Mutating a minibinder against an EscG/YscG/SsaH family co-chaperone

The surface covered by the binder was largely helical and mixed hydrophobic side chains with polar and charged ones. It belonged to an EscG/YscG/SsaH family type III secretion system needle protein co-chaperone from Pseudomonadota. The binder was a three-helix protein of 69 residues.

Target sequence: MSPPSFPRLIVELSFAAVSQRLRPEVKEILAALPDWIDDPQQLARCEAMLLYSLGRYRAAAKRLAKLSADDCVQLRGLVLMKTQQMPNSLTPPESCS

Starting binder: MLAEEILKRLLEFLEEHKDLPPKEDKRLRRIMERVAKASKENPENIFKSPELAKIYEEFMKKLEKKELQ

Structure prediction before any mutation:
């Protein structure tokens, strides 16, 4: 019922950019995100999603490691799957399943 | 939320809250313009991908909880 907050609107914009496969815009949002989102958990979630969309799977995993294991469960699964497919895969992200 | 609705809300925010530094305001407006153009050319929503839709719902739940605190 409250109007959407600015962080919510930024997250919405991020998903719109990802869904339209606008990679340069995704990169610009990612670079600006620390200036737009103050809450470290919301920031980490959005950074991880944007990094995942860019194919930056290990970087996405680093962001997700800042969050509790029950946070972003769907995204964690996708990131884990991708990091296990990389030729030089190291240990999985902090949270494994 | 449809891309057009998101962009309308962002534009309203920028008009009401002009606290962003000019550099960041320009960056955000440019991004909004590119997203708006792409959305007009491809009006499909983010829910065409079931995986993306699930991630979106997870994020919105977390944002809703924060707003209630």
């Amino acid at each position: 019922m409250s109007p959407p907050s600015f962080p919510r609107l930024i997250v919405e914009l991020s998903f719109a950019a990802v869904s339209q496969r606008l990679r340069p815009e995704v990169k610009e949002i990612l670079a600006a995100l620390p200036d737009w989102i103050d809450d470290p958990q919301q920031l980490a979630r959005c950074e991880a999603m944007l990094l995942y969309s860019l194919g930056r799977y290990r970087a996405a995993a680093k962001r997700l490691a800042k969050l509790s294991a029950d946070d972003c469960v769907q995204l964690r699964g996708l990131v884990l799957m991708k990091t296990q497919q990389m030729p030089n895969s190291l240990t999985p992200p902090e949270s494994c399943s | 939320m449809l891309a057009e609705e998101i962009l309308k809300r962002l534009l309203e925010f920028l008009e009401e809250h002009k606290d962003l530094p000019p550099k960041e305001d320009k960056r955000l407006r440019r991004i909004m313009e590119r997203v708006a153009k792409a959305s007009k050319e491809n009006p499909e929503n983010i829910f065409k991908s079931p995986e993306l839709a699930k991630i979106y719902e997870e994020f919105m739940k977390k944002l809703e909880k924060k707003e209630l605190q």

Every structure and effect on binding reported here came from computation rather than experiment. In each round, a script mutated the best binder so far, the incumbent, and the variant was compared with it. Mutations and numbered helices always refer to the binder.

1. V35I in helix 2 and K54R in helix 3 left predicted affinity about the same, and the starting design remained the incumbent. Ile35 covered target Leu13, Ala17 and Leu22 as valine had. Arg54 added a hydrogen bond to target Gln74, but the binder lost one to target Gln20, possibly offsetting the gain.

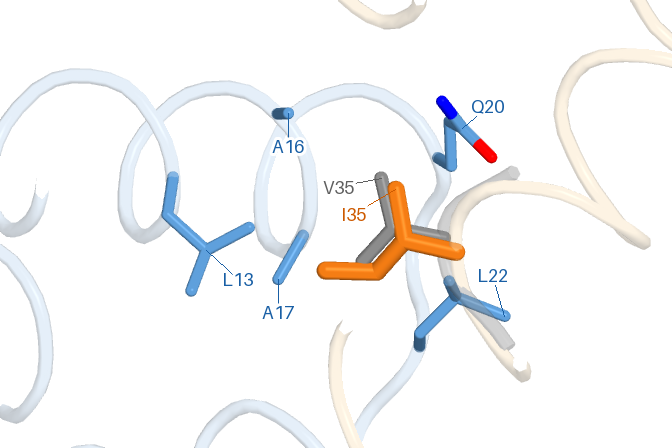
V35I beside target Leu13, Ala17 and Leu22, with the old side chain gray, the new one orange and target residues blue. Throughout, dashed lines are the polar contacts of just the one model drawn; a bond that most other predictions lack is treated as absent in the text.

2. The combination of L10R, S39T, E58A and L63K was predicted to diminish binding and was discarded. In helix 1, Leu10 had rested against target Phe6, Leu9 and Leu13, a hydrophobic patch ill suited to a charge, and arginine only grazed Leu9. In helix 3, Ala58 could not make glutamate's hydrogen bonds to the backbone of target Val73 and Gln74, and Lys63 gave up most of leucine's packing. Any of these losses could have contributed.

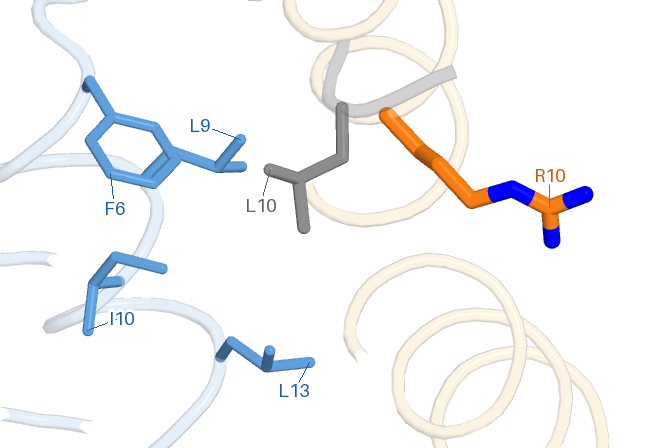
L10R with target Phe6, Leu9 and Leu13.

3. I46N, in the loop between helices 2 and 3, made no appreciable difference to predicted binding and was not kept. Packing against target Phe15 and Ser19 gave way to a hydrogen bond with target Gln20, apparently an even exchange.

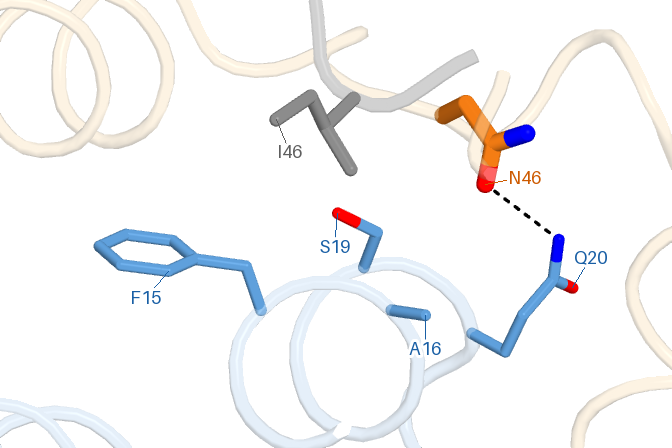
I46N with target Phe15, Ser19 and Gln20.

4. With I6R, R27Y, K54N and Y56K, the binder was predicted to bind more weakly, so the incumbent stood. Tyr27 kept arginine's contacts with target Ala32 and Trp36, while Lys56 replaced a hydrogen bond to target Glu12 with a salt bridge. However, Arg6 and Asn54 scarcely reached target Glu12 and Gln74, respectively, and binder Leu10 slipped off target Phe6 and Leu13. Reduced packing may have outweighed the new charge pair.

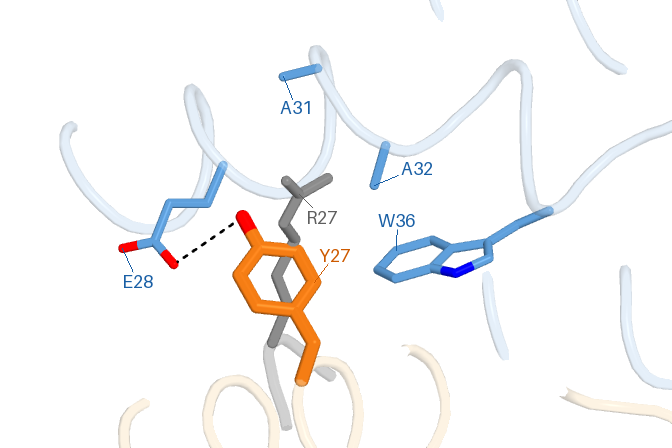
R27Y with target Ala32 and Trp36.

5. Predicted affinity was essentially unchanged by K62R and K66S in helix 3, and neither was retained. Arg62 gained salt bridges to target Asp70 and Asp71 but stayed near the like charge of target Arg45. Ser66 traded a salt bridge with target Asp39 for a hydrogen bond to target Gln42, so gains and losses may have cancelled.

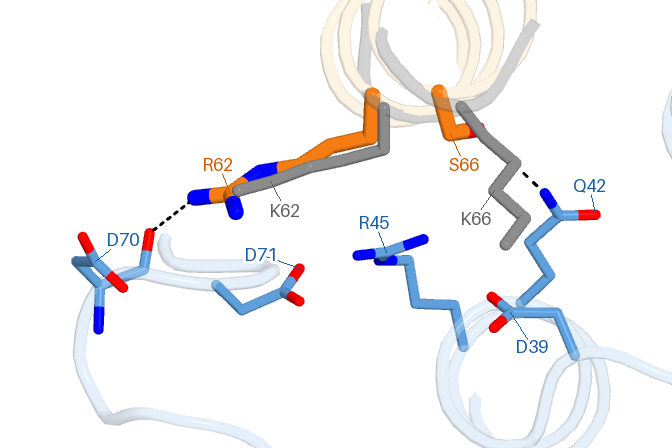
K62R and K66S with target Asp39, Gln42, Arg45, Asp70 and Asp71.

6. R27K in helix 2 and E51R in helix 3 together had little effect on predicted binding and were set aside. Lys27 lost arginine's packing on target Ala32 and Trp36, while Arg51 lay against target Leu78 as glutamate had. Neither original side chain appeared essential.

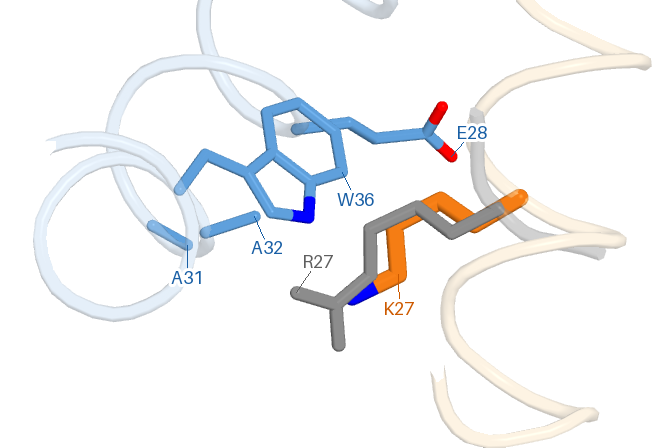
R27K with target Glu28, Ala32 and Trp36.

7. M32I, K40I, N42H and L63V were jointly predicted to boost binding, and this variant became the incumbent. In helix 2, Ile32 still touched target Leu13 and Ile40 made no stable contact. His42, in the following loop, preserved a backbone hydrogen bond to target Gln20, and the smaller Val63 retained only target Arg8. New contacts arose elsewhere, including binder Val35 with target Ala16 and a salt bridge from binder Glu64 to target Arg8. The benefit may have been indirect, and no single mutation could be credited.

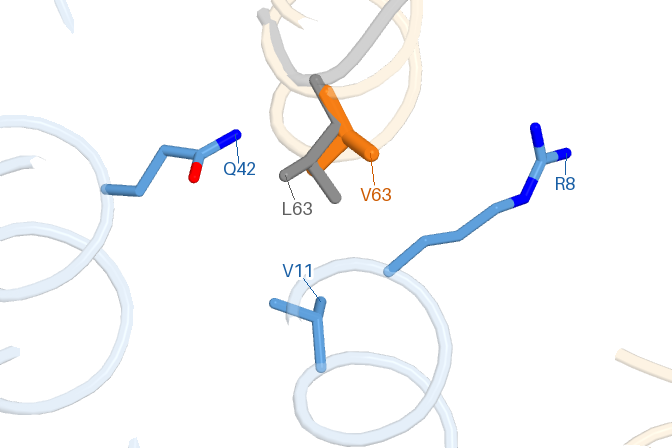
L63V with target Arg8, Val11 and Gln42.

8. Predicted affinity was lower with E24M, L28I, K62W and V63F, which were dropped. Met24 and Trp62 removed like-charge pairings with target Asp35 and Arg45, respectively. Ile28 kept leucine's partners, target Phe6, Ile10 and Trp36, and Phe63 packed more widely than valine. These apparent gains left the result largely unexplained, although the bridge from binder Glu64 to target Arg8 disappeared.

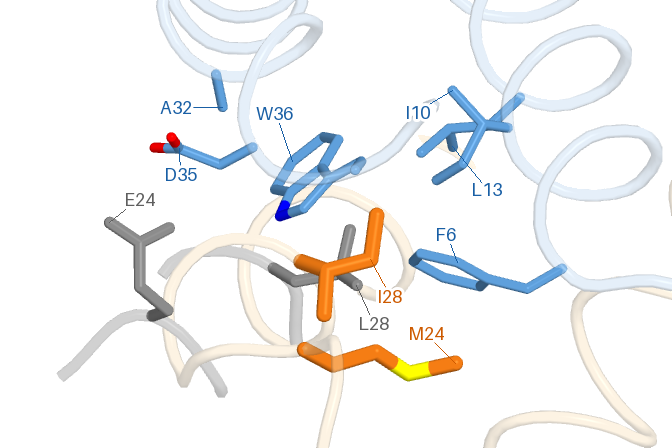
L28I and E24M with target Phe6, Ile10, Asp35 and Trp36.

9. Y56W alone, in helix 3, was predicted to diminish binding and was rejected. Tryptophan still lay against target Glu12 and Phe15 but lost tyrosine's hydrogen bond to Glu12. The missing hydroxyl or a poorer fit of the larger ring could have been responsible.

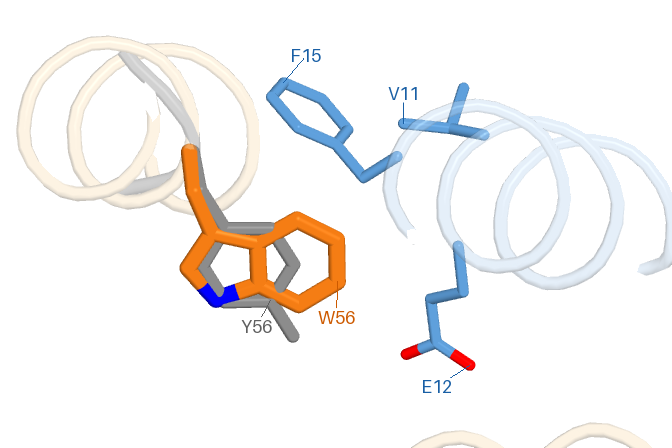
Y56W with target Glu12 and Phe15.

10. K23E and I46F gave about the same predicted affinity as the incumbent, which stayed. Position 23 in helix 2 made no lasting target contact with either charge. Phe46 added target Ser19 to the existing contact with Ala16, again suggesting a tolerant loop position.

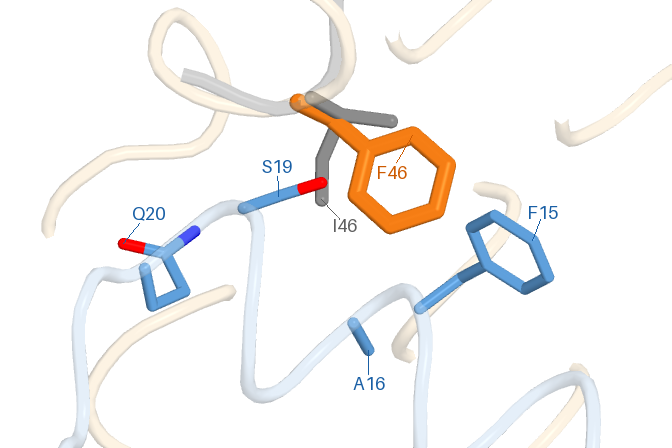
I46F with target Ala16 and Ser19.

11. The variant carrying L28I and E67T was predicted to bind far more weakly and was discarded. Ile28 in helix 2 lost target Ile10 this time. Near the end of helix 3, Glu67 had hydrogen-bonded to target Ser5 and formed a salt bridge with target Arg8, whereas the short, neutral threonine did neither. Binder Lys66 also lost target Asp39 and Gln42, suggesting that this end of the helix had loosened.

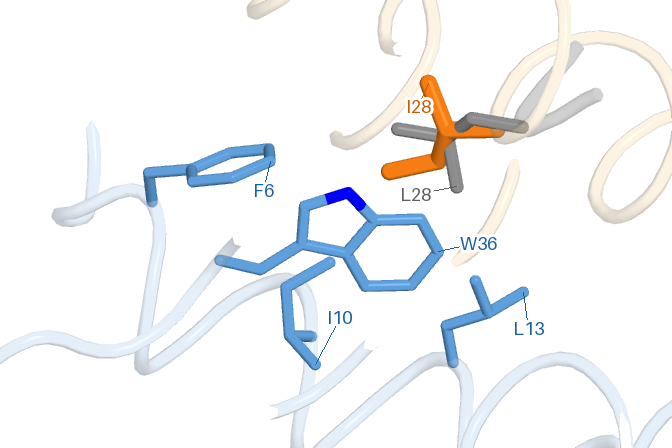
L28I with target Phe6, Ile10 and Trp36.

12. D25Y in helix 2 left predicted binding much as it was and was not adopted. Neither side chain made a persistent contact with the target, which probably explained the indifference.

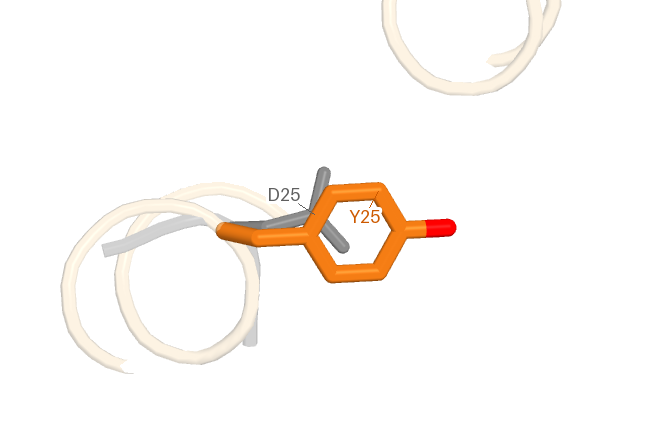
D25Y, with no target residue near enough to be drawn.

13. I31V, L52V, K54R and K66R lowered predicted affinity sharply, leaving the incumbent in place. Val31 in helix 2 no longer reached target Leu13, and Val52 in helix 3 kept target Phe15 but lost Val18 and Ser19. Both arginines made only glancing contacts, and the salt bridge from position 66 to target Asp39 vanished. Since K54R and loss of that bridge had been tolerated earlier, the shortened hydrophobic side chains were the likelier cause.

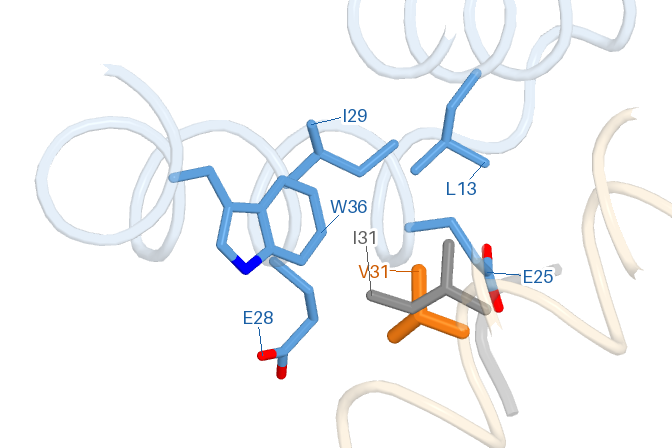
I31V with target Leu13, Glu25, Glu28 and Ile29.

14. R9K, L52I, F59Y and E67K were together predicted to diminish binding and were not carried forward. Lys9 was as peripheral as arginine, and Ile52 lost target Ser19. In helix 3, Tyr59 lost phenylalanine's contacts with target Met49, Cys72 and Leu75, perhaps because its hydroxyl suited that nonpolar pocket poorly. Lys67 reversed the charge that had paired with target Arg8 and made no stable contact.

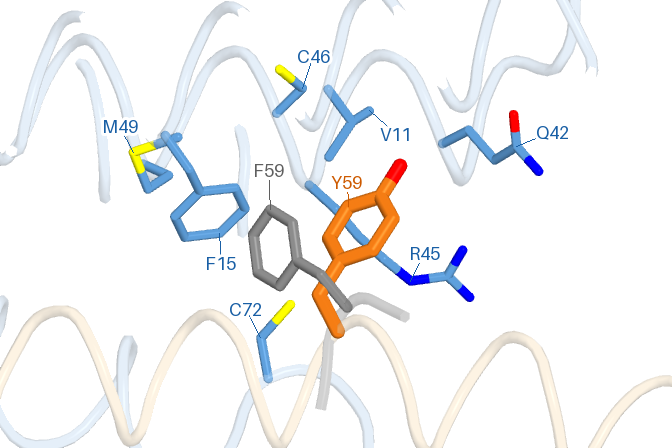
F59Y with target Val11, Phe15, Arg45, Met49 and Cys72.

15. With R9H alone, in helix 1, the binder was predicted to bind more tightly, and it became the incumbent. Arginine had merely brushed target Pro4 and Leu9, whereas histidine packed against target Pro4 and Glu12 and hydrogen-bonded to the latter. A compact polar ring appeared to fit better than a long, flexible chain. Binder Arg27 also gained a salt bridge to target Asp35, although binder Tyr56 lost its hydrogen bond to target Glu12.

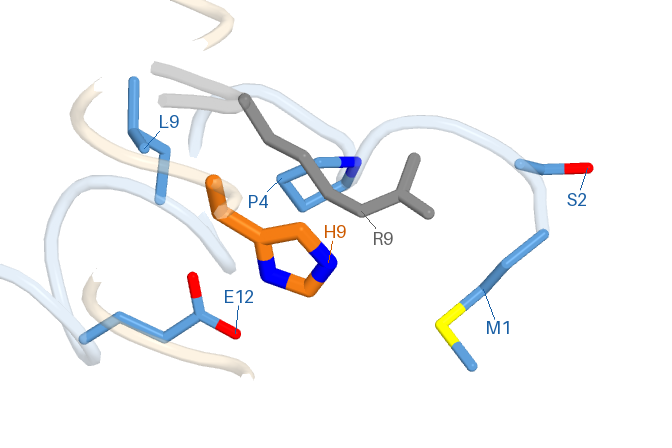
R9H with target Pro4, Leu9 and Glu12.

16. Predicted affinity was much lower after I6Y, H9K, H42Q and N45L, so none was kept. Tyr6 still touched target Glu12, but Lys9 made none of histidine's contacts. In the loop, Gln42 and Leu45 each lost a hydrogen bond to target Gln20. Polar attachments thus failed at separate sites, plausibly compounding the damage.

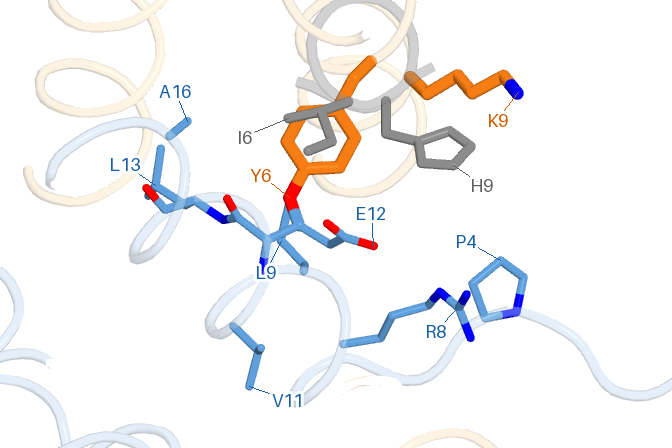
I6Y and H9K with target Pro4, Leu9 and Glu12.

17. The set L10T, V35F, L52R and E67I was predicted to diminish binding greatly and was rejected. Phe35 seemed too large for valine's site, losing target Leu13, Ala17, Leu22 and Glu25 while reaching Gln20. Thr10 and Arg52 only skimmed the hydrophobic patches that leucines had covered, and Ile67 could not hydrogen-bond to target Ser5. The individual costs could not be separated.

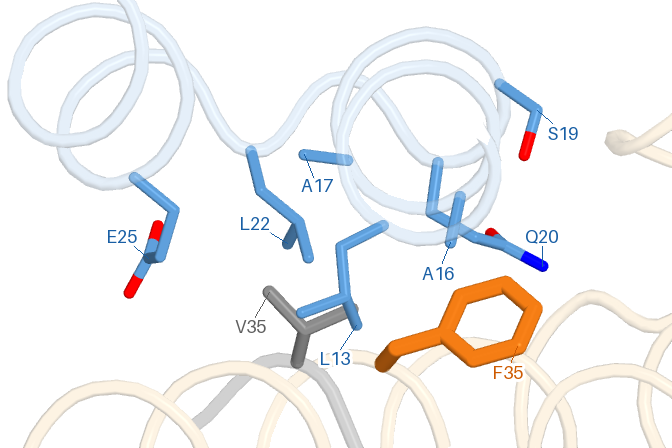
V35F with target Leu13, Ala16, Ala17, Gln20 and Leu22.

18. D25S, A38R, E51K and I55F yielded a binder predicted to bind more weakly, and the incumbent held. Ser25 stayed clear of the target, while Arg38 and Lys51 added contacts with target Leu22 and Gln74, respectively. In helix 3, Phe55 left target Phe15 for Arg45, Met49 and Cys72, and binder Leu52 lost target Val18 and Ser19. The larger ring may have disturbed the seating of the helix.

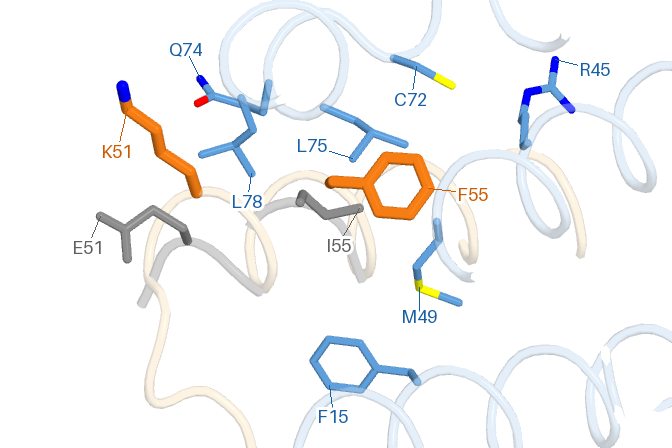
I55F and E51K with target Phe15, Met49, Gln74 and Leu78.

19. Predicted affinity was higher with E12Q and I46M, and the variant became the incumbent. In helix 1, Gln12 packed against target Pro3, whereas glutamate had lacked a stable partner. Met46 touched target Ala16 and Gln20 as isoleucine had, and binder Glu67 regained its salt bridge to target Arg8. The new contacts may have helped, but neither mutation was tested alone.

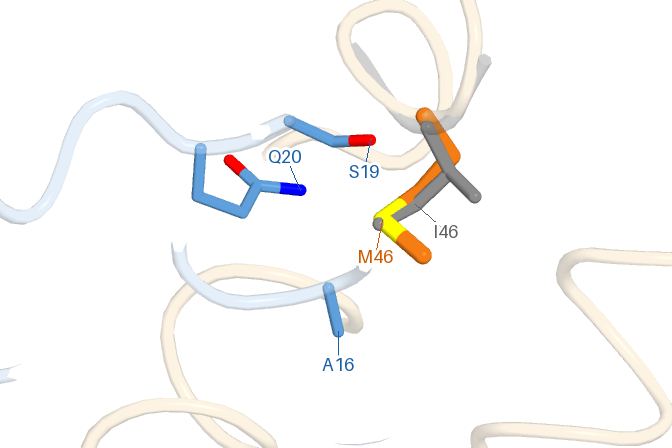
I46M with target Ala16, Ser19 and Gln20.

This variant was the best overall. It carried R9H, E12Q, M32I, K40I, N42H, I46M and L63V, had a confidently modelled interface, and was predicted to bind far more tightly than the starting design.

Final binder: MLAEEILKHLLQFLEEHKDLPPKEDKRLRRIIERVAKASIEHPENMFKSPELAKIYEEFMKKVEKKELQ

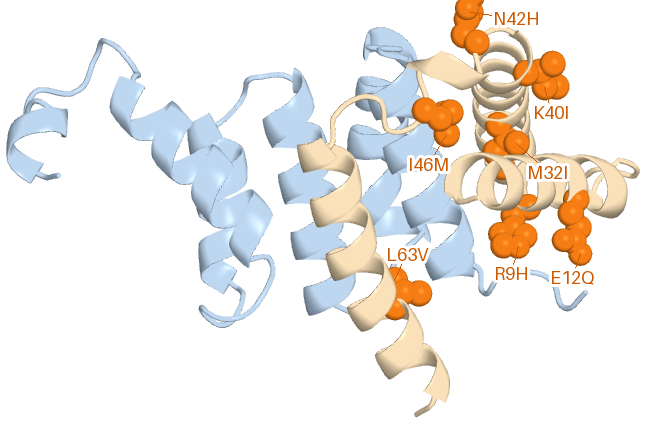
The final complex, with the target pale blue, the binder pale orange and side chains that differ from the start as orange spheres.

The predictions favored a hydrophobic center with closely matched side chains, although most evidence came from combined mutations. Binder Leu10, Ile31, Ile32 and Val35 gathered around target Leu13, and binder Leu28 met target Phe6, Ile10 and Trp36. Binder Leu52, Ile55, Tyr56 and Phe59 surrounded target Phe15, with Phe59 extending to target Met49 and Leu75. The helix 1 and 2 positions in this group appeared to prefer aliphatic residues, as did 52 and 55, while 56 and 59 suited their original rings.

Around this center, the predictions favored histidine at binder position 9 facing target Pro4 and Glu12, glutamate at 58 for the target backbone near Val73, and glutamate at 67 for target Ser5 and Arg8. They also favored keeping hydrogen bonds from binder His42 and Asn45 to target Gln20. Binder positions 23, 25 and 46 were permissive. The changes to avoid, judging by lower predicted affinity, were tryptophan at 56 and, less certainly, polar or charged residues at 10 and 52, shorter chains at 31 and 52, isoleucine at 28, phenylalanine at 35 or 55, tyrosine at 59, and loss of the acid at 67.